# Minibinder design against ribonuclease VapC

The target is ribonuclease VapC from Gammaproteobacteria.

Target sequence: MKVAVDSSILVAALLPHEDGHQACVALLEQSSHVTAWPHVMSETFSSLTGGRHGWRAKPNQASQLIDDLLPQLSFTELTATDMSAALREAHLVGVRGGAIYDYLHLVAAKKAGAEAFYTLNSRHFAAVARAGDPHILSPESSL

Starting binder: MKVTYKEFVKKMKGANEEEAREYFKELRKEYGVSALAAKVLVAWAVIDAGLDEKYIKLLDEVLEEEQ

Here is the predicted structure of the unmutated complex.
């Protein structure tokens, strides 16, 4: 079963005191086909270097932590054509402002043929989900 | 099955290299701590708790020996 993840899964997997840490690590290591839109890497870097969770890494440390995750993931790209098409349809789900990034995560997950999309922020993604998008799940509810 | 970050740091602060190597093996085999989770514990102990960076490589050695 192919699954997709957002950056909240990566961030929790990289923060040992974070709620859901163990479940997110298990998801990444036990699933044979985990994909993500590459933007997850910049979002994870931002979270690790910005100290939002009370844990702050220097840039070099954050990049190394992200590198440690890479063997667990494949990546699904969005081309300019993919992006343009997705943006033309964004009005159908009422996407505006920063919600565009959550929407694009789901666009990439659907492009990849993922059956499920795992996140710790399921309400955010449910708000921008289209008909036919992957099932939005929490790693704790499925493990 | 769960080793907290605080418990990990406490154990590492009292350990020499041989004791740390044995503790890494214990984490992996006895506590069921995954390779990724172990790397995260060591990395954050270096970042946040002053652990020597040499322990990143020491964990890598333990993980390579498992294969």
């Amino acid at each position: 079963m192919k699954v997709a993840v957002d950056s909240s899964i990566l961030v929790a997997a990289l923060l040992p005191h974070e709620d859901g840490h163990q479940a997110c690590v298990a998801l990444l290591e036990q699933s044979s086909h985990v994909t993500a839109w590459p933007h997850v890497m910049s979002e994870t870097f931002s979270s690790l270097t910005g100290g939002r969770h009370g844990w702050r890494a220097k840039p070099n440390q954050a990049s190394q932590l992200i590198d440690d995750l890479l063997p667990q993931l494949s990546f699904t790209e969005l081309t300019a054509t993919d992006m343009s098409a997705a943006l033309r349809e964004a009005h159908l789900v009422g996407v505006r402002g920063g919600a565009i990034y959550d929407y694009l995560h789901l666009v990439a997950a659907k492009k990849a043929g993922a059956e499920a999309f795992y996140t710790l922020n399921s309400r955010h993604f449910a708000a921008v989900a289209r008909a036919g998008d992957p099932h939005i799940l929490s790693p704790e509810s499925s493990l | 099955m769960k080793v907290t970050y605080k418990e990990f740091v406490k154990k590492m602060k009292g350990a020499n290299e041989e004791e740390a190597r044995e503790y890494f093996k214990e984490l992996r085999k006895e506590y069921g701590v995954s390779a990724l989770a172990a790397k995260v514990l060591v990395a954050w102990a270096v970042i946040d708790a002053g652990l020597d960076e040499k322990y990143i490589k020491l964990l890598d050695e333990v993980l390579e020996e498992e294969q």

All structures and binding effects here are computed predictions, plausible estimates rather than measurements.

## Helix 3 and the target surface around E29 and D68

The first candidate, K39W, replaces a helix 3 lysine that lies against the target's D68. The variant is predicted to lose a great deal of strength against the starting design, which remains the template for further mutations. The tryptophan reaches the target's L14, L65 and D68. Other contacts appear too, but binder I47 loses target A57, and binder D48 loses target W55. The bulky ring may shift the helix, and it also removes a positive charge beside an aspartate.

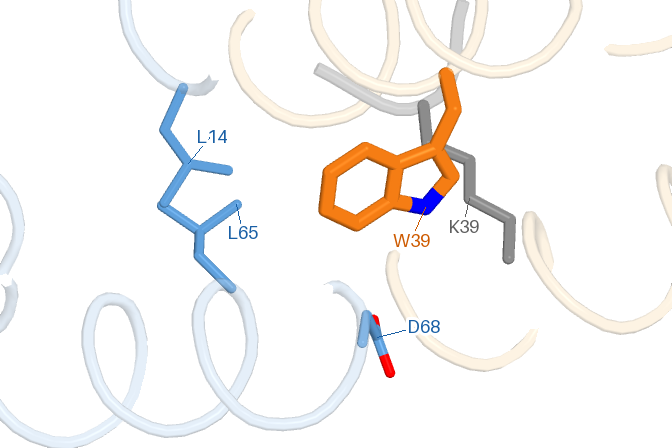
K39W beside target L14, L65 and D68, with the old side chain gray, the new one orange and target residues blue. Each close-up shows one of several predicted models, with close polar atoms joined by dashes; the text follows the consensus of the predictions, so the two can differ.

A35K/V40I changes an alanine that grazes the target's E29 and a valine that rests on its L14 and P16. The predicted bottom line is poorer binding. K35 still only skims E29, while I40 adds target H21. Further along, binder W44 and I47 lose target R56 and A57, respectively. The larger isoleucine may prop the helix away from the target, though neither mutation is tested alone.

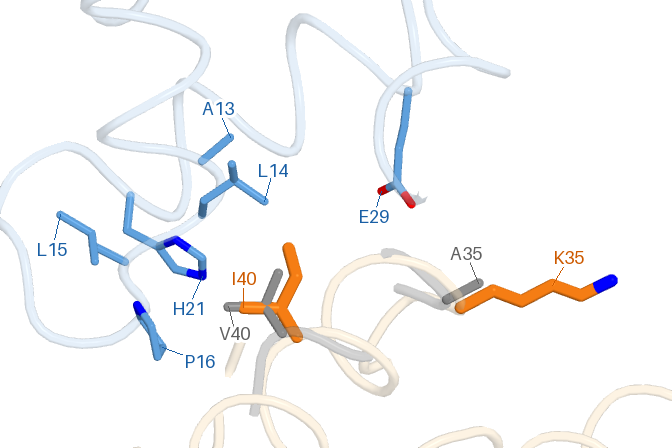
A35K/V40I with target L14, P16, H21 and E29.

L36I alters a leucine that sits against the target's V25, E29 and L69 and hydrogen-bonds to E29 through its backbone. Engineered into the template, the mutation is expected to preserve binding, and it is not adopted. Isoleucine keeps these contacts and adds target Q72, so the site seems to accept either branched hydrocarbon.

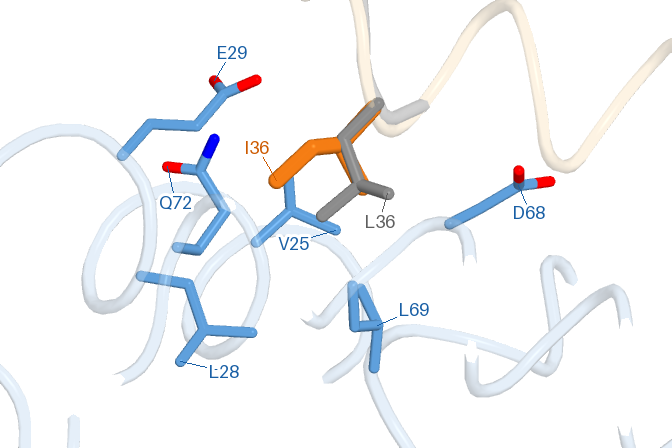
L36I among target V25, E29, L69 and Q72.

L36N puts a small amide in place of the same leucine, next to target V25 and L69. When it is introduced, the modelled complex is far weaker, and the binder cannot be placed reliably. Asparagine is close to leucine in size but polar, which suggests that this patch needs a hydrophobic partner.

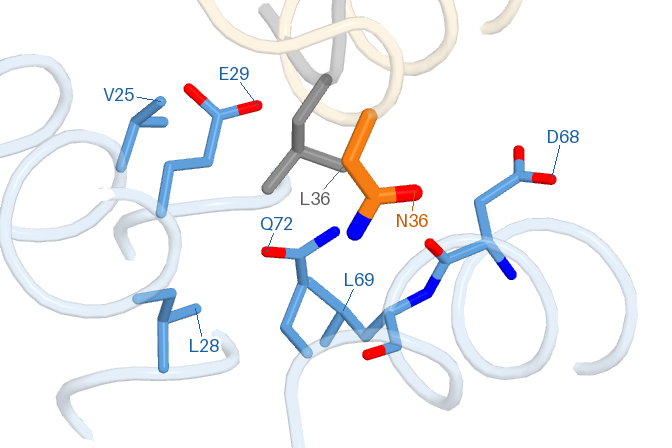
L36N, laid onto the earlier design's pose, near target V25, E29 and L69.

L36K/D48A changes that leucine together with the aspartate that touches the target's W55. The variant is predicted to lose much of the template's strength. Again no dependable binding position emerges. A charge on the hydrophobic patch is a likely cause, even with target E29 nearby, but D48A may contribute.

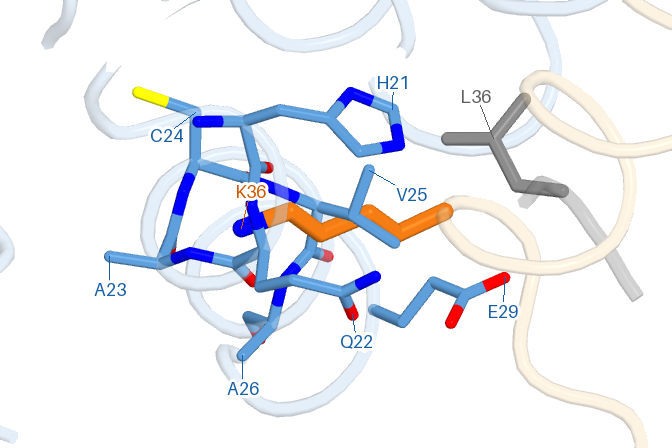
L36K, laid onto the earlier design's pose, near target V25 and E29.

A43K lengthens a helix 3 alanine that only brushes the target's L65. The computed bottom line is improved binding, and this candidate becomes the template. K43 lies along L65 and forms a salt bridge with target D68, which binder L36 now touches as well. Lysine appears to suit both neighbors, offering a hydrocarbon stem to the leucine and a positive tip to the aspartate.

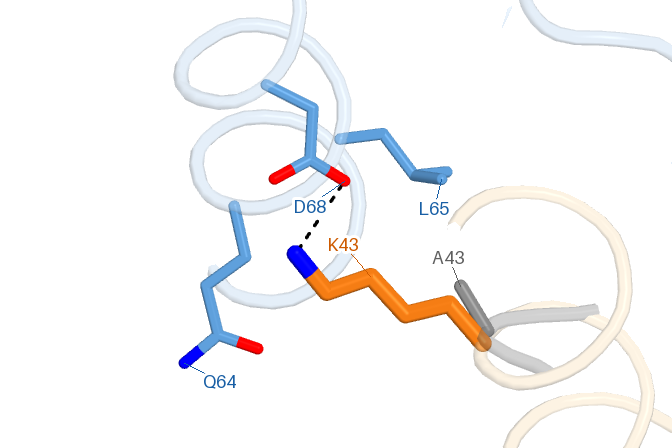
A43K with target Q64, L65 and D68.

A37R/K39R replaces an alanine at the edge of the target's H21 and V25, plus the lysine against its D68. Together the mutations are predicted to preserve binding, and the template stays as it is. R37 hydrogen-bonds to H21, and R39 keeps the D68 contact. Both changes could be neutral, or one could offset the other.

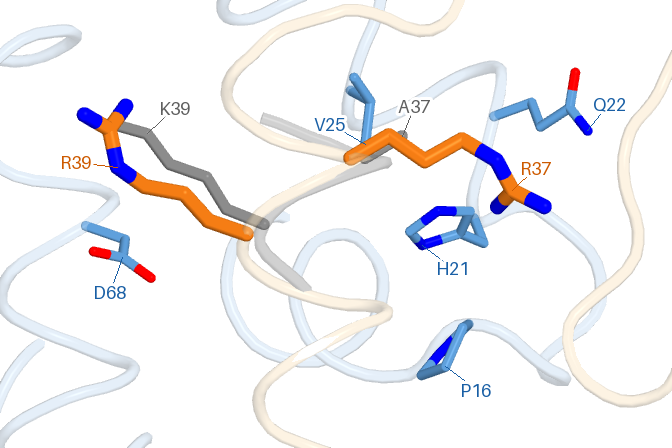
A37R/K39R with target H21, V25 and D68.

## Helices 1 and 2

Y5F removes the hydroxyl from a helix 1 tyrosine that leans on the target's P16 and W55. With it introduced, the modelled complex is no different in strength, and tyrosine stays. Phenylalanine keeps both contacts, although binder D48 loses W55. The ring seems to supply what this position contributes.

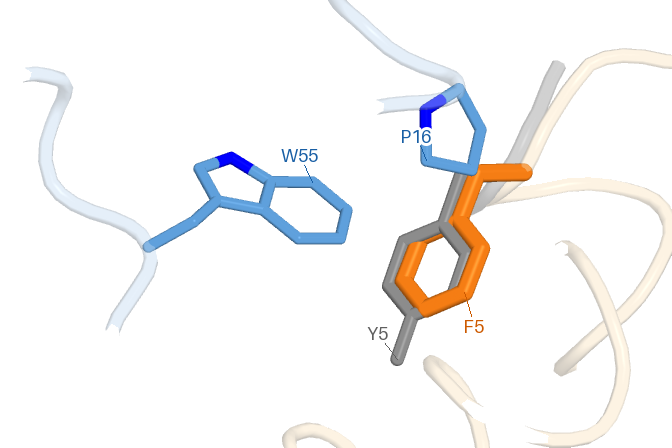
Y5F beside target P16 and W55.

E17L changes a helix 2 glutamate that has no consistent contact with the target. The variant is expected to keep the strength of the template and is not carried forward. Leucine makes no lasting contact either, so the position probably lies too far from the interface to matter.

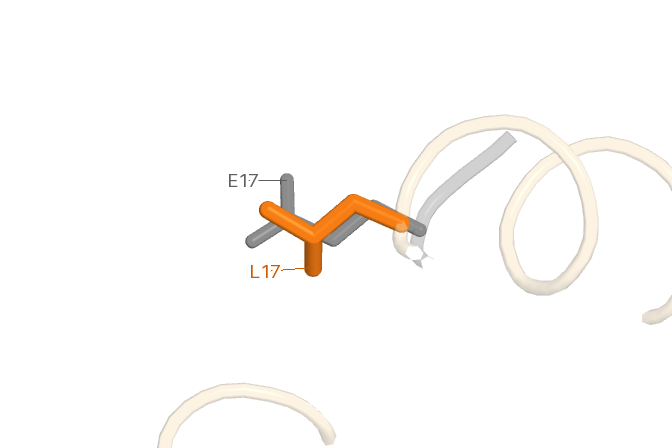
E17L, with no target residue close enough to be drawn.

## The middle of helix 3 and its flanks

K43L replaces the lysine that covers the target's L65 and pairs with its D68. The predicted bottom line is poorer binding. Leucine touches target Q64 and L65 but cannot form the salt bridge. Since both alanine and leucine trail lysine here, the charge pair probably accounts for much of its advantage.

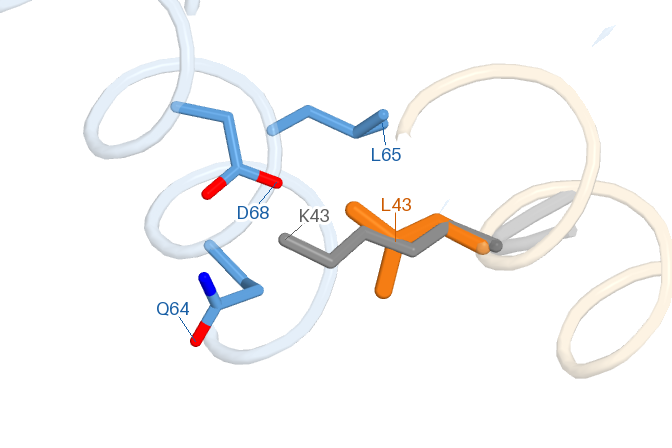
K43L with target Q64, L65 and D68.

L41R/W44D changes a leucine on the target's P16 and a tryptophan that spans its L15, P16, W55, R56 and L65 while hydrogen-bonding to its L14 backbone. In the model, the pair loosens binding severely. R41 still touches P16, but D44 retains only P16 of the tryptophan's partners. A new contact between binder I47 and target W55 does not make up the difference. Trading a broad aromatic surface for a short acid is the likeliest cause, although the two mutations are not separated.

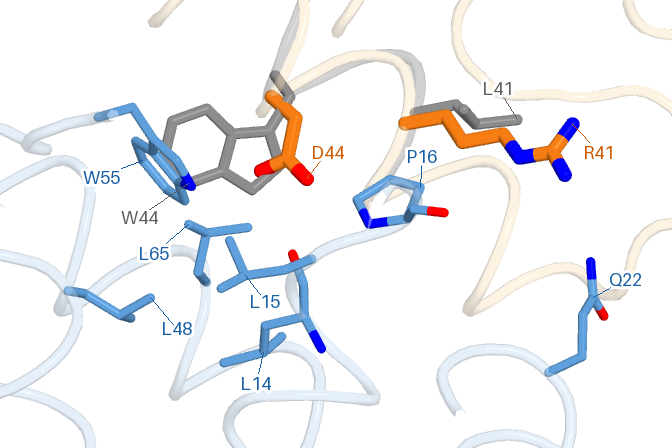
L41R/W44D with target L14, L15, P16, W55 and L65.

S34Y/L59V alters the loop serine that hydrogen-bonds to the target's E29, along with a helix 4 leucine that has no stable target contact. When both are introduced, the predicted complex is weaker. Y34 rests against E29 without the hydrogen bond, and V59 stays out of the interface. The lost bond may explain the result, but valine could also disturb the binder's own fold.

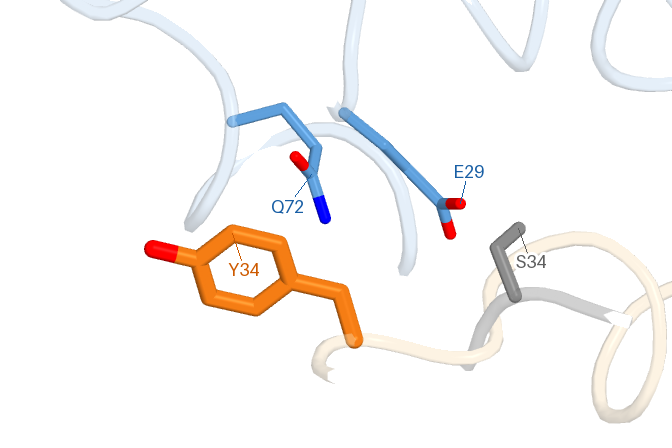
S34Y near target E29 and Q72, with the old binder laid onto the new pose.

V40A/L41M changes the valine on the target's L14 and P16 and the adjacent leucine, also on P16. The variant is predicted to gain strength over the template and takes its place. A40 touches only L14, and M41 keeps P16, so no added contact explains the gain. A smaller residue at 40 may let the helix settle better, which would fit the earlier result with isoleucine, but the flexible methionine could equally be responsible.

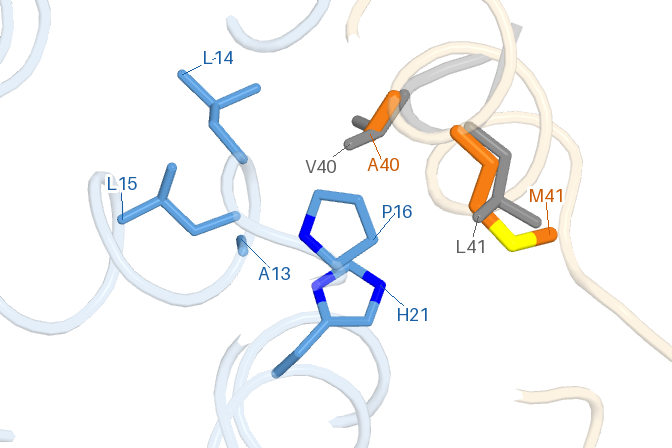
V40A/L41M with target L14, L15 and P16.

## Around the target's Q22 and V25

K2N replaces a lysine near the binder's N terminus that, in the current template, lies against the target's Q22. The computed bottom line is that binding is unaffected, and lysine stays. Asparagine keeps the contact and adds a hydrogen bond to Q22. Such a bond at the rim may do little more than replace one with water.

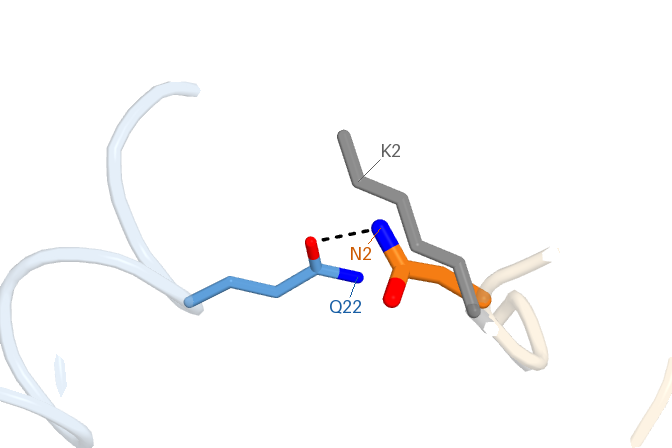
K2N beside target Q22.

L36E puts an acid in place of the leucine that now touches the target's V25, D68 and L69. The mutation is predicted to loosen binding drastically, and the model finds no trustworthy placement for the binder. Glutamate would bring a charge onto hydrophobic surface, close to the target's acidic E29 and D68. Since neutral asparagine also fares badly, lost hydrophobic packing is probably the common cause.

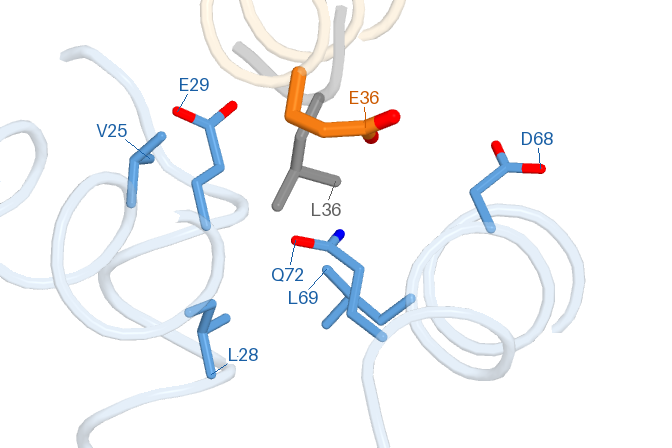
L36E among target V25, E29, D68 and L69.

A37R, on its own, extends the alanine that skims the target's H21 and V25. When it is introduced, the modelled complex is tighter, and this candidate becomes the template. R37 hydrogen-bonds to H21 and to the backbone of target P16, and lies along target H21 and Q22, while binder K2 loses Q22. Arginine's reach and multiple donors seem to suit this polar edge. The earlier A37R/K39R candidate lacked the P16 bond and showed no predicted gain, a difference that could stem from K39R or from the intervening V40A/L41M.

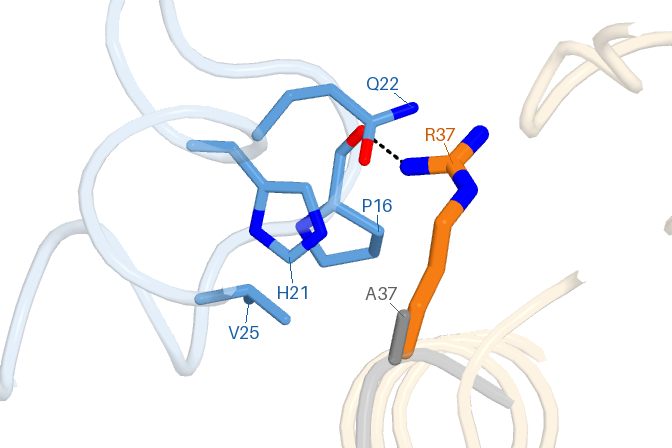
A37R with target P16, H21, Q22 and V25.

## The resulting complex

The best design carries A37R/V40A/L41M/A43K. It is predicted to bind far better than the starting design, and its interface is modelled with confidence.

Final binder: MKVTYKEFVKKMKGANEEEAREYFKELRKEYGVSALRAKAMVKWAVIDAGLDEKYIKLLDEVLEEEQ

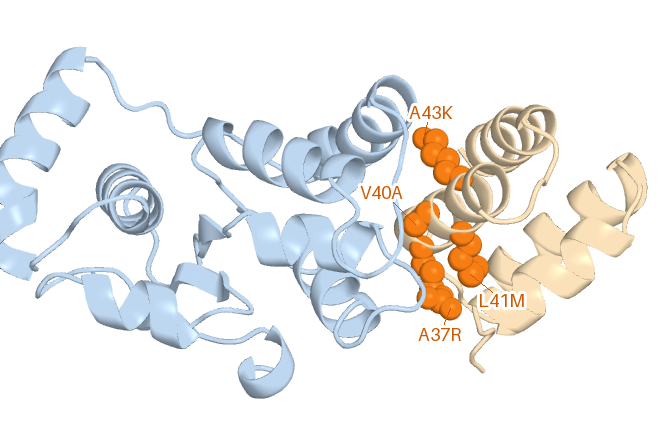
The final complex, with the target pale blue, the binder pale orange and the side chains that differ from the start as orange spheres.

## What the target favors

The predictions favor a binder whose helix 3 carries the interface through two hydrophobic anchors. Position 36 needs leucine or isoleucine against the target's V25 and L69. Position 44 is best left as tryptophan, covering the target's L15, P16, W55 and L65 and bonding to its L14 backbone, with binder I47 alongside on target A57 and Q61. Between the anchors, the models prefer alanine at 40 combined with methionine at 41, facing target L14 and P16.

Long basic side chains are favored at the edges: lysine at 43 to pair with target D68, and arginine at 37 to bond with target H21 and the P16 backbone. Serine at 34 is worth keeping for its bond to target E29. Either tyrosine or phenylalanine serves at 5, and the changes tried at 2 and 17 make little predicted difference.

The predictions argue against polar or charged residues at 36, tryptophan in place of the lysine at 39, and losing the positive charge at 43. On the less direct evidence of paired mutations, they also discourage a small acid at 44 and added bulk at 34 or 40.